# Fitting a nanobody to a bacterial nucleotidyl transferase domain

How does a binder hold a surface that is both greasy and charged? On this bacterial polymerase nucleotidyl transferase domain-containing protein, the site spans helix, strand and loop, with hydrophobic side chains among acidic and basic ones. Covering the nonpolar parts pays, but each polar group stripped of water needs a new partner.

Target sequence: MFIHEREALKDVIQALRGRLRGKIVSAHAFGSRVRGSHNEWSDFDLLVIVDGRTTALEKEVIGIIVEEEMKKGLSFAPVVKDIREFELEKRFHTPFYENIVKEGVPL

Starting nanobody (VHH): EVQLVESGGGLVQPGGSLTLSCAASGFTFSDYYMAWYRQAPGKKRELVAFILDDGTPRYMDSVKGRFTISRDNAKNSVYLQMNSLRAEDTAVYYCAAFNRRGSRLSWGQGTLVTVSS

All structures and outcomes here are computed predictions, and none comes from an experiment. Numbering runs sequentially along each chain, without an antibody scheme, and residues belong to the binder unless marked as the target's. Each trial modifies the current lead, initially the starting design, which has no reliably modelled position on the target.

## Trial 1: Phe50Leu + Gly102Asp

Q: Is Phe50Leu + Gly102Asp bad news for binding?

A: Yes, predicted binding suffers. CDR2 loses an aromatic ring, and CDR3 trades a flexible glycine for an acid. Neither design is placed reliably, so contacts cannot explain the result.

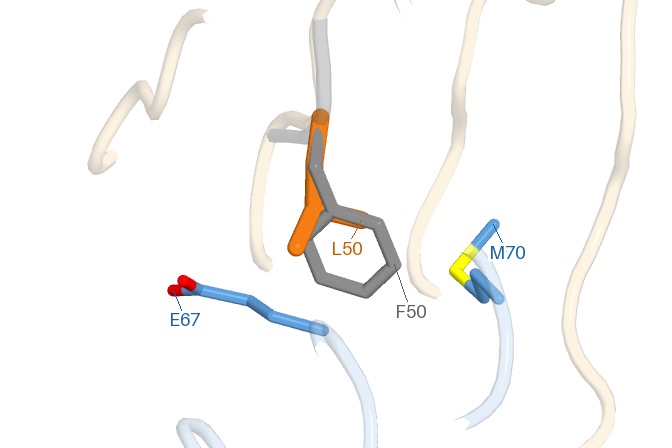
Phe50Leu in superimposed designs, with the old side chain gray, the new one orange, and target Glu67 and Met70 blue. In every panel, a dashed line is a polar contact in that particular model; the description keeps to bonds found in a majority of the models.

## Trial 2: Tyr59Ile

Q: How does Tyr59Ile alter the interaction with the target?

A: The predicted interaction is diminished. A branched aliphatic side chain replaces a phenol in CDR2, but without a trustworthy complex the cause stays open.

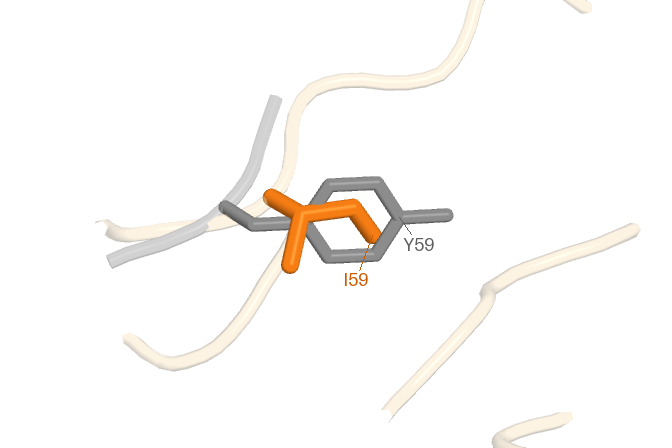
Tyr59Ile in superimposed designs, with no target residue near enough to draw.

## Trial 3: Asp53Pro

Q: Does Asp53Pro strengthen the binder's hold?

A: No, modelled binding gets weaker. Proline removes a negative charge and restricts the CDR2 backbone. Either could matter, but the placement is too uncertain to tell.

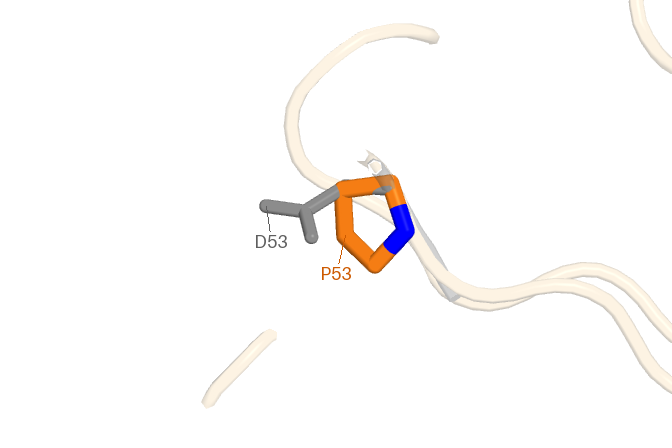
Asp53Pro in superimposed designs, with no target residue within drawing range.

## Trial 4: Leu52Phe

Q: Does Leu52Phe spell trouble for binding?

A: No, predicted binding rises sharply, and this variant becomes the current lead. The nanobody now has a well-defined position, with Phe52 of CDR2 lying against Lys59, Ile62 and Gly63 of the target helix. Glycine leaves a shallow space on a helix, which a broad ring plausibly covers better than leucine can.

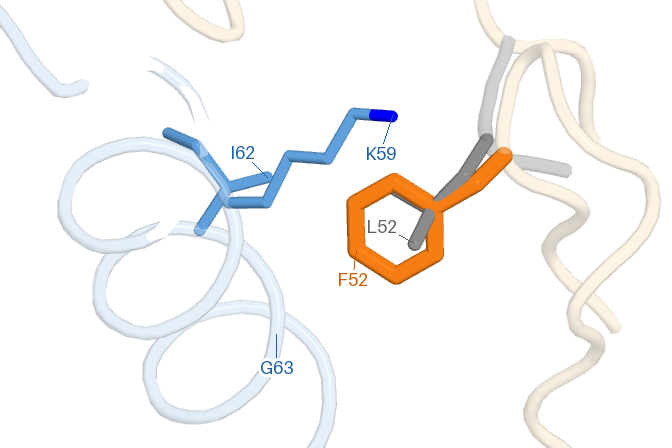
Leu52Phe beside target Lys59, Ile62 and Gly63.

## Trial 5: Tyr59Arg

Q: What does Tyr59Arg do to the interaction?

A: The computed interaction is greatly diminished. Tyr59 only grazes target Met70, yet with arginine the complex is no longer modelled reliably. So light a contact hardly explains the loss, though a positive charge may sit poorly in this part of CDR2.

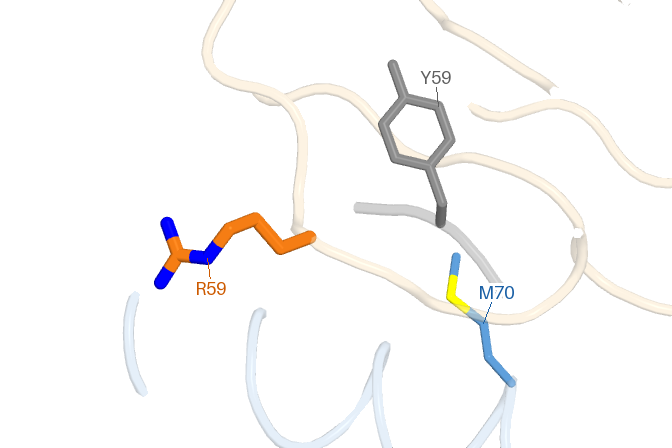
Tyr59Arg in superimposed designs, near target Met70.

## Trial 6: Arg101Thr + Arg104Lys

Q: Does Arg101Thr + Arg104Lys tighten the grip?

A: No, predicted binding stays roughly where it was, and the pair is not kept. In CDR3, Arg101 sits near the like charge of target Arg53, whereas threonine brushes target Arg53, Glu58, Ile62 and Pro78 through Val80. Lys104 preserves arginine's salt bridge to target Asp43 and adds hydrogen bonds to target Ser75 and the backbone of target Phe76. These attractive-looking contacts bring no net gain.

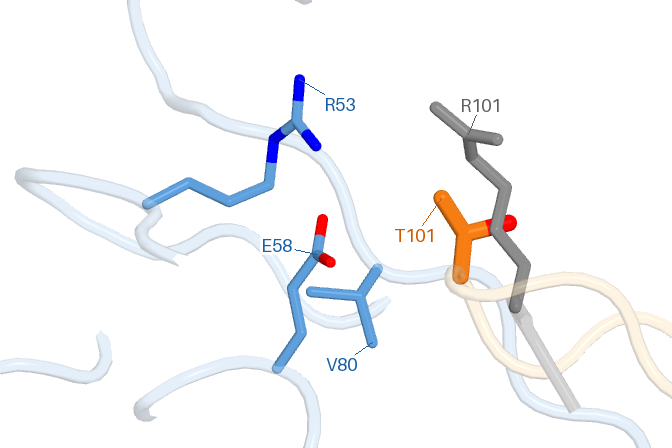
Arg101Thr with target Arg53, Glu58 and Val80.

## Trial 7: Arg100Pro + Leu105Trp

Q: Is Arg100Pro + Leu105Trp bad news?

A: No, good news: predicted binding rises, and both CDR3 changes enter the current lead. Arg100 skims target Glu58 and Ile62, and proline skims only the latter. Leu105 has no lasting contact, while Trp105 hydrogen-bonds to the backbone of target Phe76.

Elsewhere, Phe98 gains packing against target Pro78, although Phe52 leaves target Ile62 and Arg104 loses its bridge to target Asp43. The loop may settle better along the strand, but neither change can claim the credit alone.

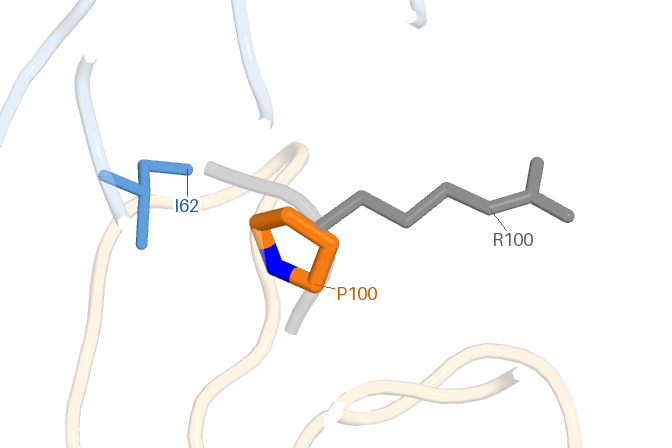
Arg100Pro next to target Ile62.

## Trial 8: Trp105Arg

Q: How does Trp105Arg affect the interaction?

A: It leaves the modelled interaction essentially unaltered, so Trp105 stays. Arginine keeps the backbone bond to target Phe76 and adds salt bridges to target Asp43 and Glu69. Arg58 gains packing on target Val66 and Phe98 on target Ile62, while framework Arg45 loses its hydrogen bond to target Ser75. The new bridges may merely repay the cost of dehydrating their charges.

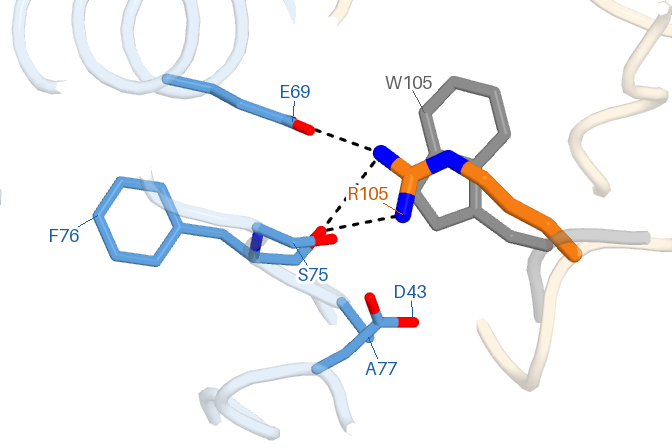
Trp105Arg among target Asp43, Glu69, Ser75, Phe76 and Ala77.

## Trial 9: Phe98Lys

Q: Does Phe98Lys make the nanobody hold on harder?

A: No, expected binding is about level, and Phe98 remains. Lysine at this CDR3 position still rests against target Pro78 and also hydrogen-bonds to its backbone, while Arg101 gains salt bridges to target Glu58 and Glu85. Lysine's long hydrocarbon stem probably stands in for the ring.

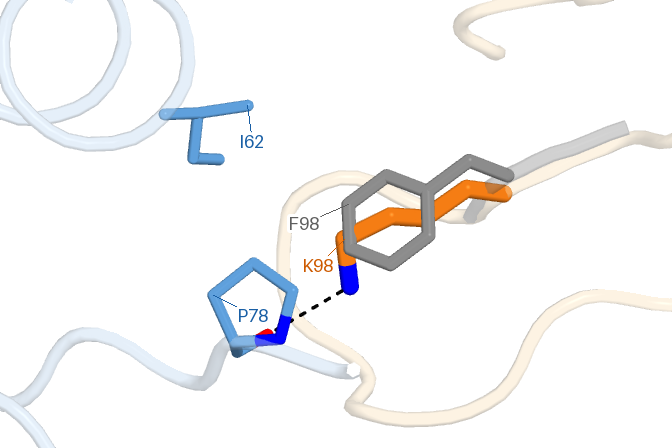
Phe98Lys with target Ile62 and Pro78.

## Trial 10: Pro100Lys + Ser103Phe

Q: Does Pro100Lys + Ser103Phe hurt binding?

A: Yes, predicted binding suffers. Lys100 grazes target Glu58 as well as proline's neighbour, target Ile62. Phe103 keeps serine's packing against target Val79 but lacks its hydrogen bond to the backbone of target Pro78. Arg58 gains contact with target Val66, while Tyr37 loses packing on target Glu69 and Arg45 its bond to target Ser75. Added bulk or a looser CDR3 could be responsible.

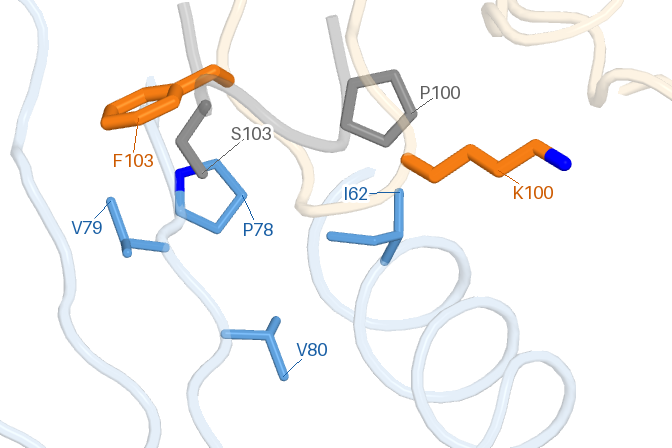
Pro100Lys + Ser103Phe near target Ile62, Pro78, Val79 and Val80.

## Trial 11: Phe50His + Tyr59Phe

Q: How does the interaction respond to Phe50His + Tyr59Phe?

A: It is predicted to weaken severely. Beforehand, Phe50 leans on target Val66 and Tyr59 brushes target Met70; afterwards, no dependable arrangement emerges. Polar histidine may be a poor partner for valine, but the lost tyrosine hydroxyl could also contribute.

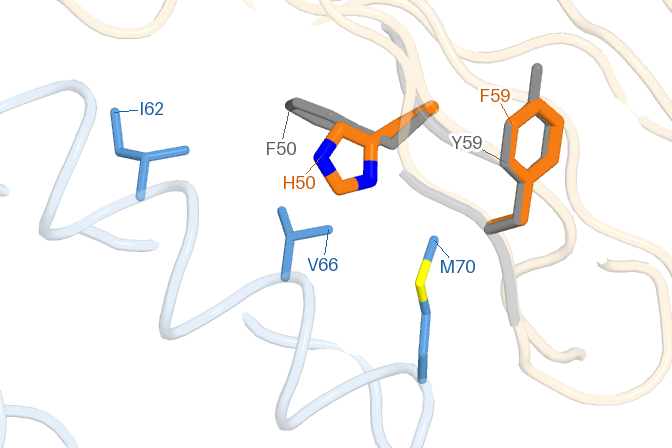
Phe50His + Tyr59Phe in superimposed designs, with target Ile62, Val66 and Met70.

## Trial 12: Phe52Leu + Arg58Lys

Q: Does Phe52Leu + Arg58Lys strengthen the hold?

A: No, computed binding gets weaker. Phe52 lies against target Lys59, whereas leucine finds no stable partner. Also in CDR2, Lys58 retains arginine's salt bridge to target Glu67 but shifts its packing from target Met70 to target Gly63 and Glu67. Arg45 loses its bond to target Ser75. Given trial 4, the missing ring is the likelier cause.

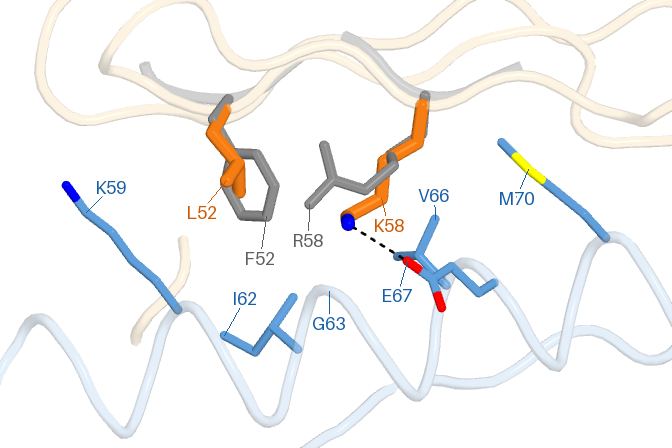
Phe52Leu + Arg58Lys along target Lys59, Ile62, Gly63, Val66, Glu67 and Met70.

## Trial 13: Tyr59Ile

Q: Is Tyr59Ile bad news for the current lead?

A: No, the prediction is neutral, and Tyr59 is retained. Either side chain just reaches target Met70. Arg58 picks up target Val66, and Arg45 gives up its bond to target Ser75. The same change hurts in trial 2, so its effect appears to depend on the surrounding design.

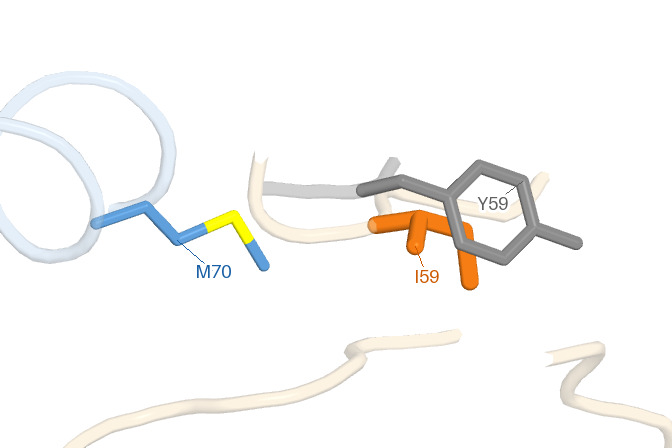
Tyr59Ile beside target Met70.

## Trial 14: Phe52Leu

Q: How does Phe52Leu alone alter the interaction?

A: The predicted interaction is greatly diminished. Packing against target Lys59 disappears, as does the salt bridge from Asp54 to that lysine. The ring may therefore both cover the helix and position its acidic neighbour. The milder loss in trial 12 suggests that Arg58Lys partly cushions its removal.

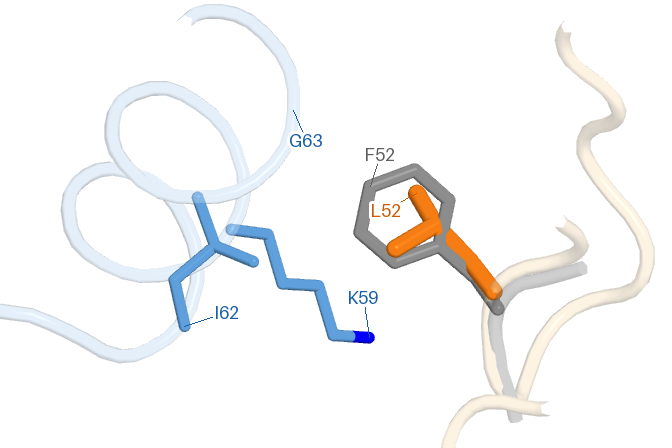
Phe52Leu facing target Lys59, Ile62 and Gly63.

## Trial 15: Trp105Asn

Q: Does Trp105Asn give a firmer grip?

A: No, modelled binding hardly moves, and the current lead stands. The backbone bond to target Phe76 gives way to glancing contacts with target Asp43, Phe76 and Ala77. Arg45 loses packing on target Trp41, and Phe98 on target Pro78. Perhaps in compensation, Phe50, Arg58 and Arg101 settle against target Ile62, Val66 and Arg53, respectively. Neither the indole nor the hydrogen bond seems essential.

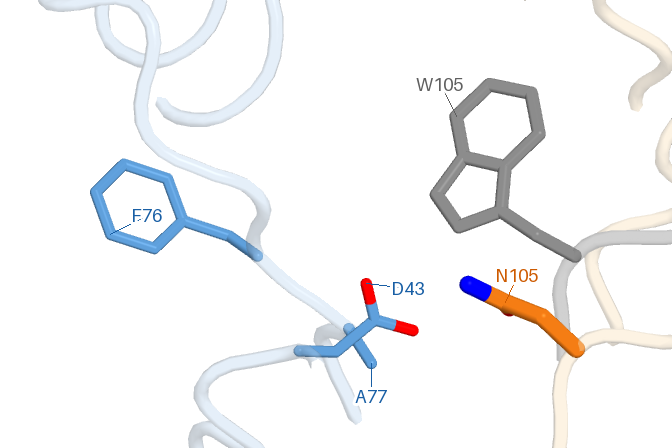
Trp105Asn with target Asp43, Phe76 and Ala77.

## Trial 16: Tyr33Trp + Asp54Asn

Q: Does Tyr33Trp + Asp54Asn spell trouble?

A: Yes, predicted binding suffers badly. Tyr33 of CDR1 covers target Lys59 and Ile62, and Asp54 pairs with the same lysine, but the variant cannot be placed with confidence. A larger ring may crowd the helix, and an amide cannot form a salt bridge. This trial does not separate the two effects.

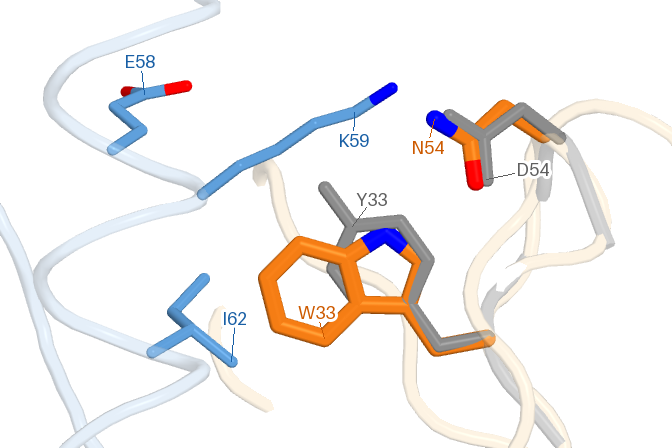
Tyr33Trp + Asp54Asn in superimposed designs, near target Glu58, Lys59 and Ile62.

## Trial 17: Ser103Gly

Q: What does Ser103Gly do to the interaction?

A: The computed interaction is enhanced, and Gly103 joins the current lead. Serine bonds to the backbone of target Pro78 and packs against target Val79, while glycine only skims target Ala77, Pro78 and Val79. These contacts do not explain the gain. Glycine may let CDR3 bend with less strain, consistent with the setback for the pair containing bulky Phe103.

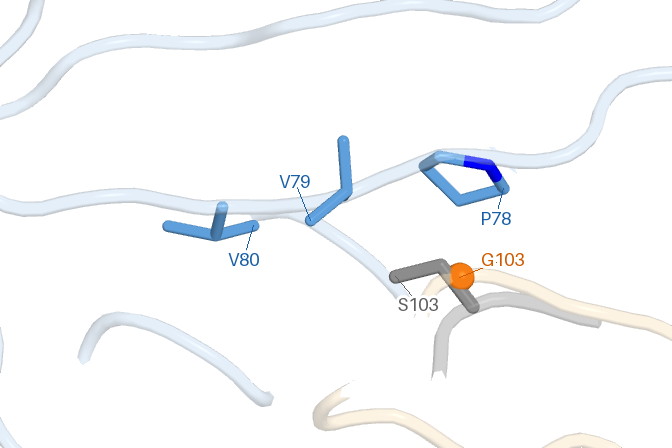
Ser103Gly alongside target Pro78, Val79 and Val80.

## Trial 18: Phe98Thr

Q: Does Phe98Thr strengthen the binder's hold?

A: No, predicted binding gets much weaker. Phe98 now spans target Ile62 and Pro78, while threonine makes no persistent contact. New packing by Phe50 on target Ile62 and Trp107 on target Trp41 fails to compensate. Since lysine is tolerated in an earlier lead, reach probably matters more here than aromaticity.

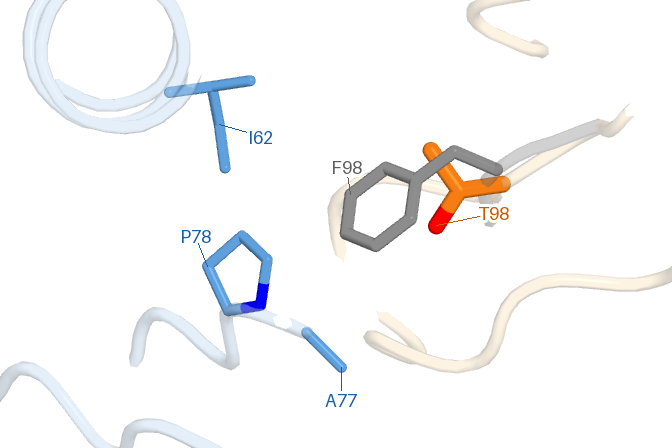
Phe98Thr with target Ile62, Ala77 and Pro78.

## Leu52Phe + Arg100Pro + Ser103Gly + Leu105Trp

The best design overall comes from trial 17. It carries these four changes, has a confidently modelled interface and is predicted to bind far better than the start.

Final sequence: EVQLVESGGGLVQPGGSLTLSCAASGFTFSDYYMAWYRQAPGKKRELVAFIFDDGTPRYMDSVKGRFTISRDNAKNSVYLQMNSLRAEDTAVYYCAAFNPRGGRWSWGQGTLVTVSS

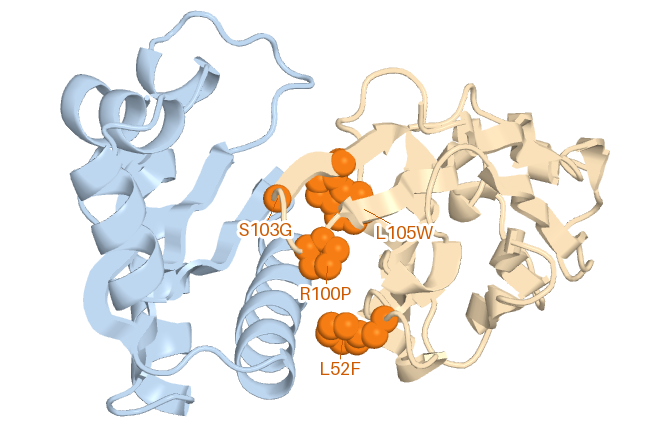
The whole final complex, with the target pale blue, the binder pale orange and side chains that differ from the start as orange spheres.

So what does this target want? The predictions favor aromatic cover for its helix: Phe52 on target Lys59 and Gly63, Tyr33 on target Lys59 and Ile62, and Phe50 on target Val66. Of these, only Phe52 is tested alone. They also favor a long side chain at position 98 that can pack against target Pro78.

Complementary charges border this modelled core, with Asp53 and Asp54 meeting target Lys59, and Arg58 meeting target Glu67. Framework Tyr37, Leu47 and Met60 together cover target Glu69 and Met70. In CDR3, glycine is preferred at 103, and Pro100 is favored as part of a pair with Trp105, although position 105 also accepts arginine or asparagine.

The predictions argue against leucine at 52, threonine at 98, arginine at 59 and, at least in the starting design, proline at 53. They also disfavor the paired changes that disturb Phe50, Tyr33 with Asp54, or Pro100 with position 103. Extra salt bridges and hydrogen bonds from CDR3 do not by themselves promise stronger predicted binding.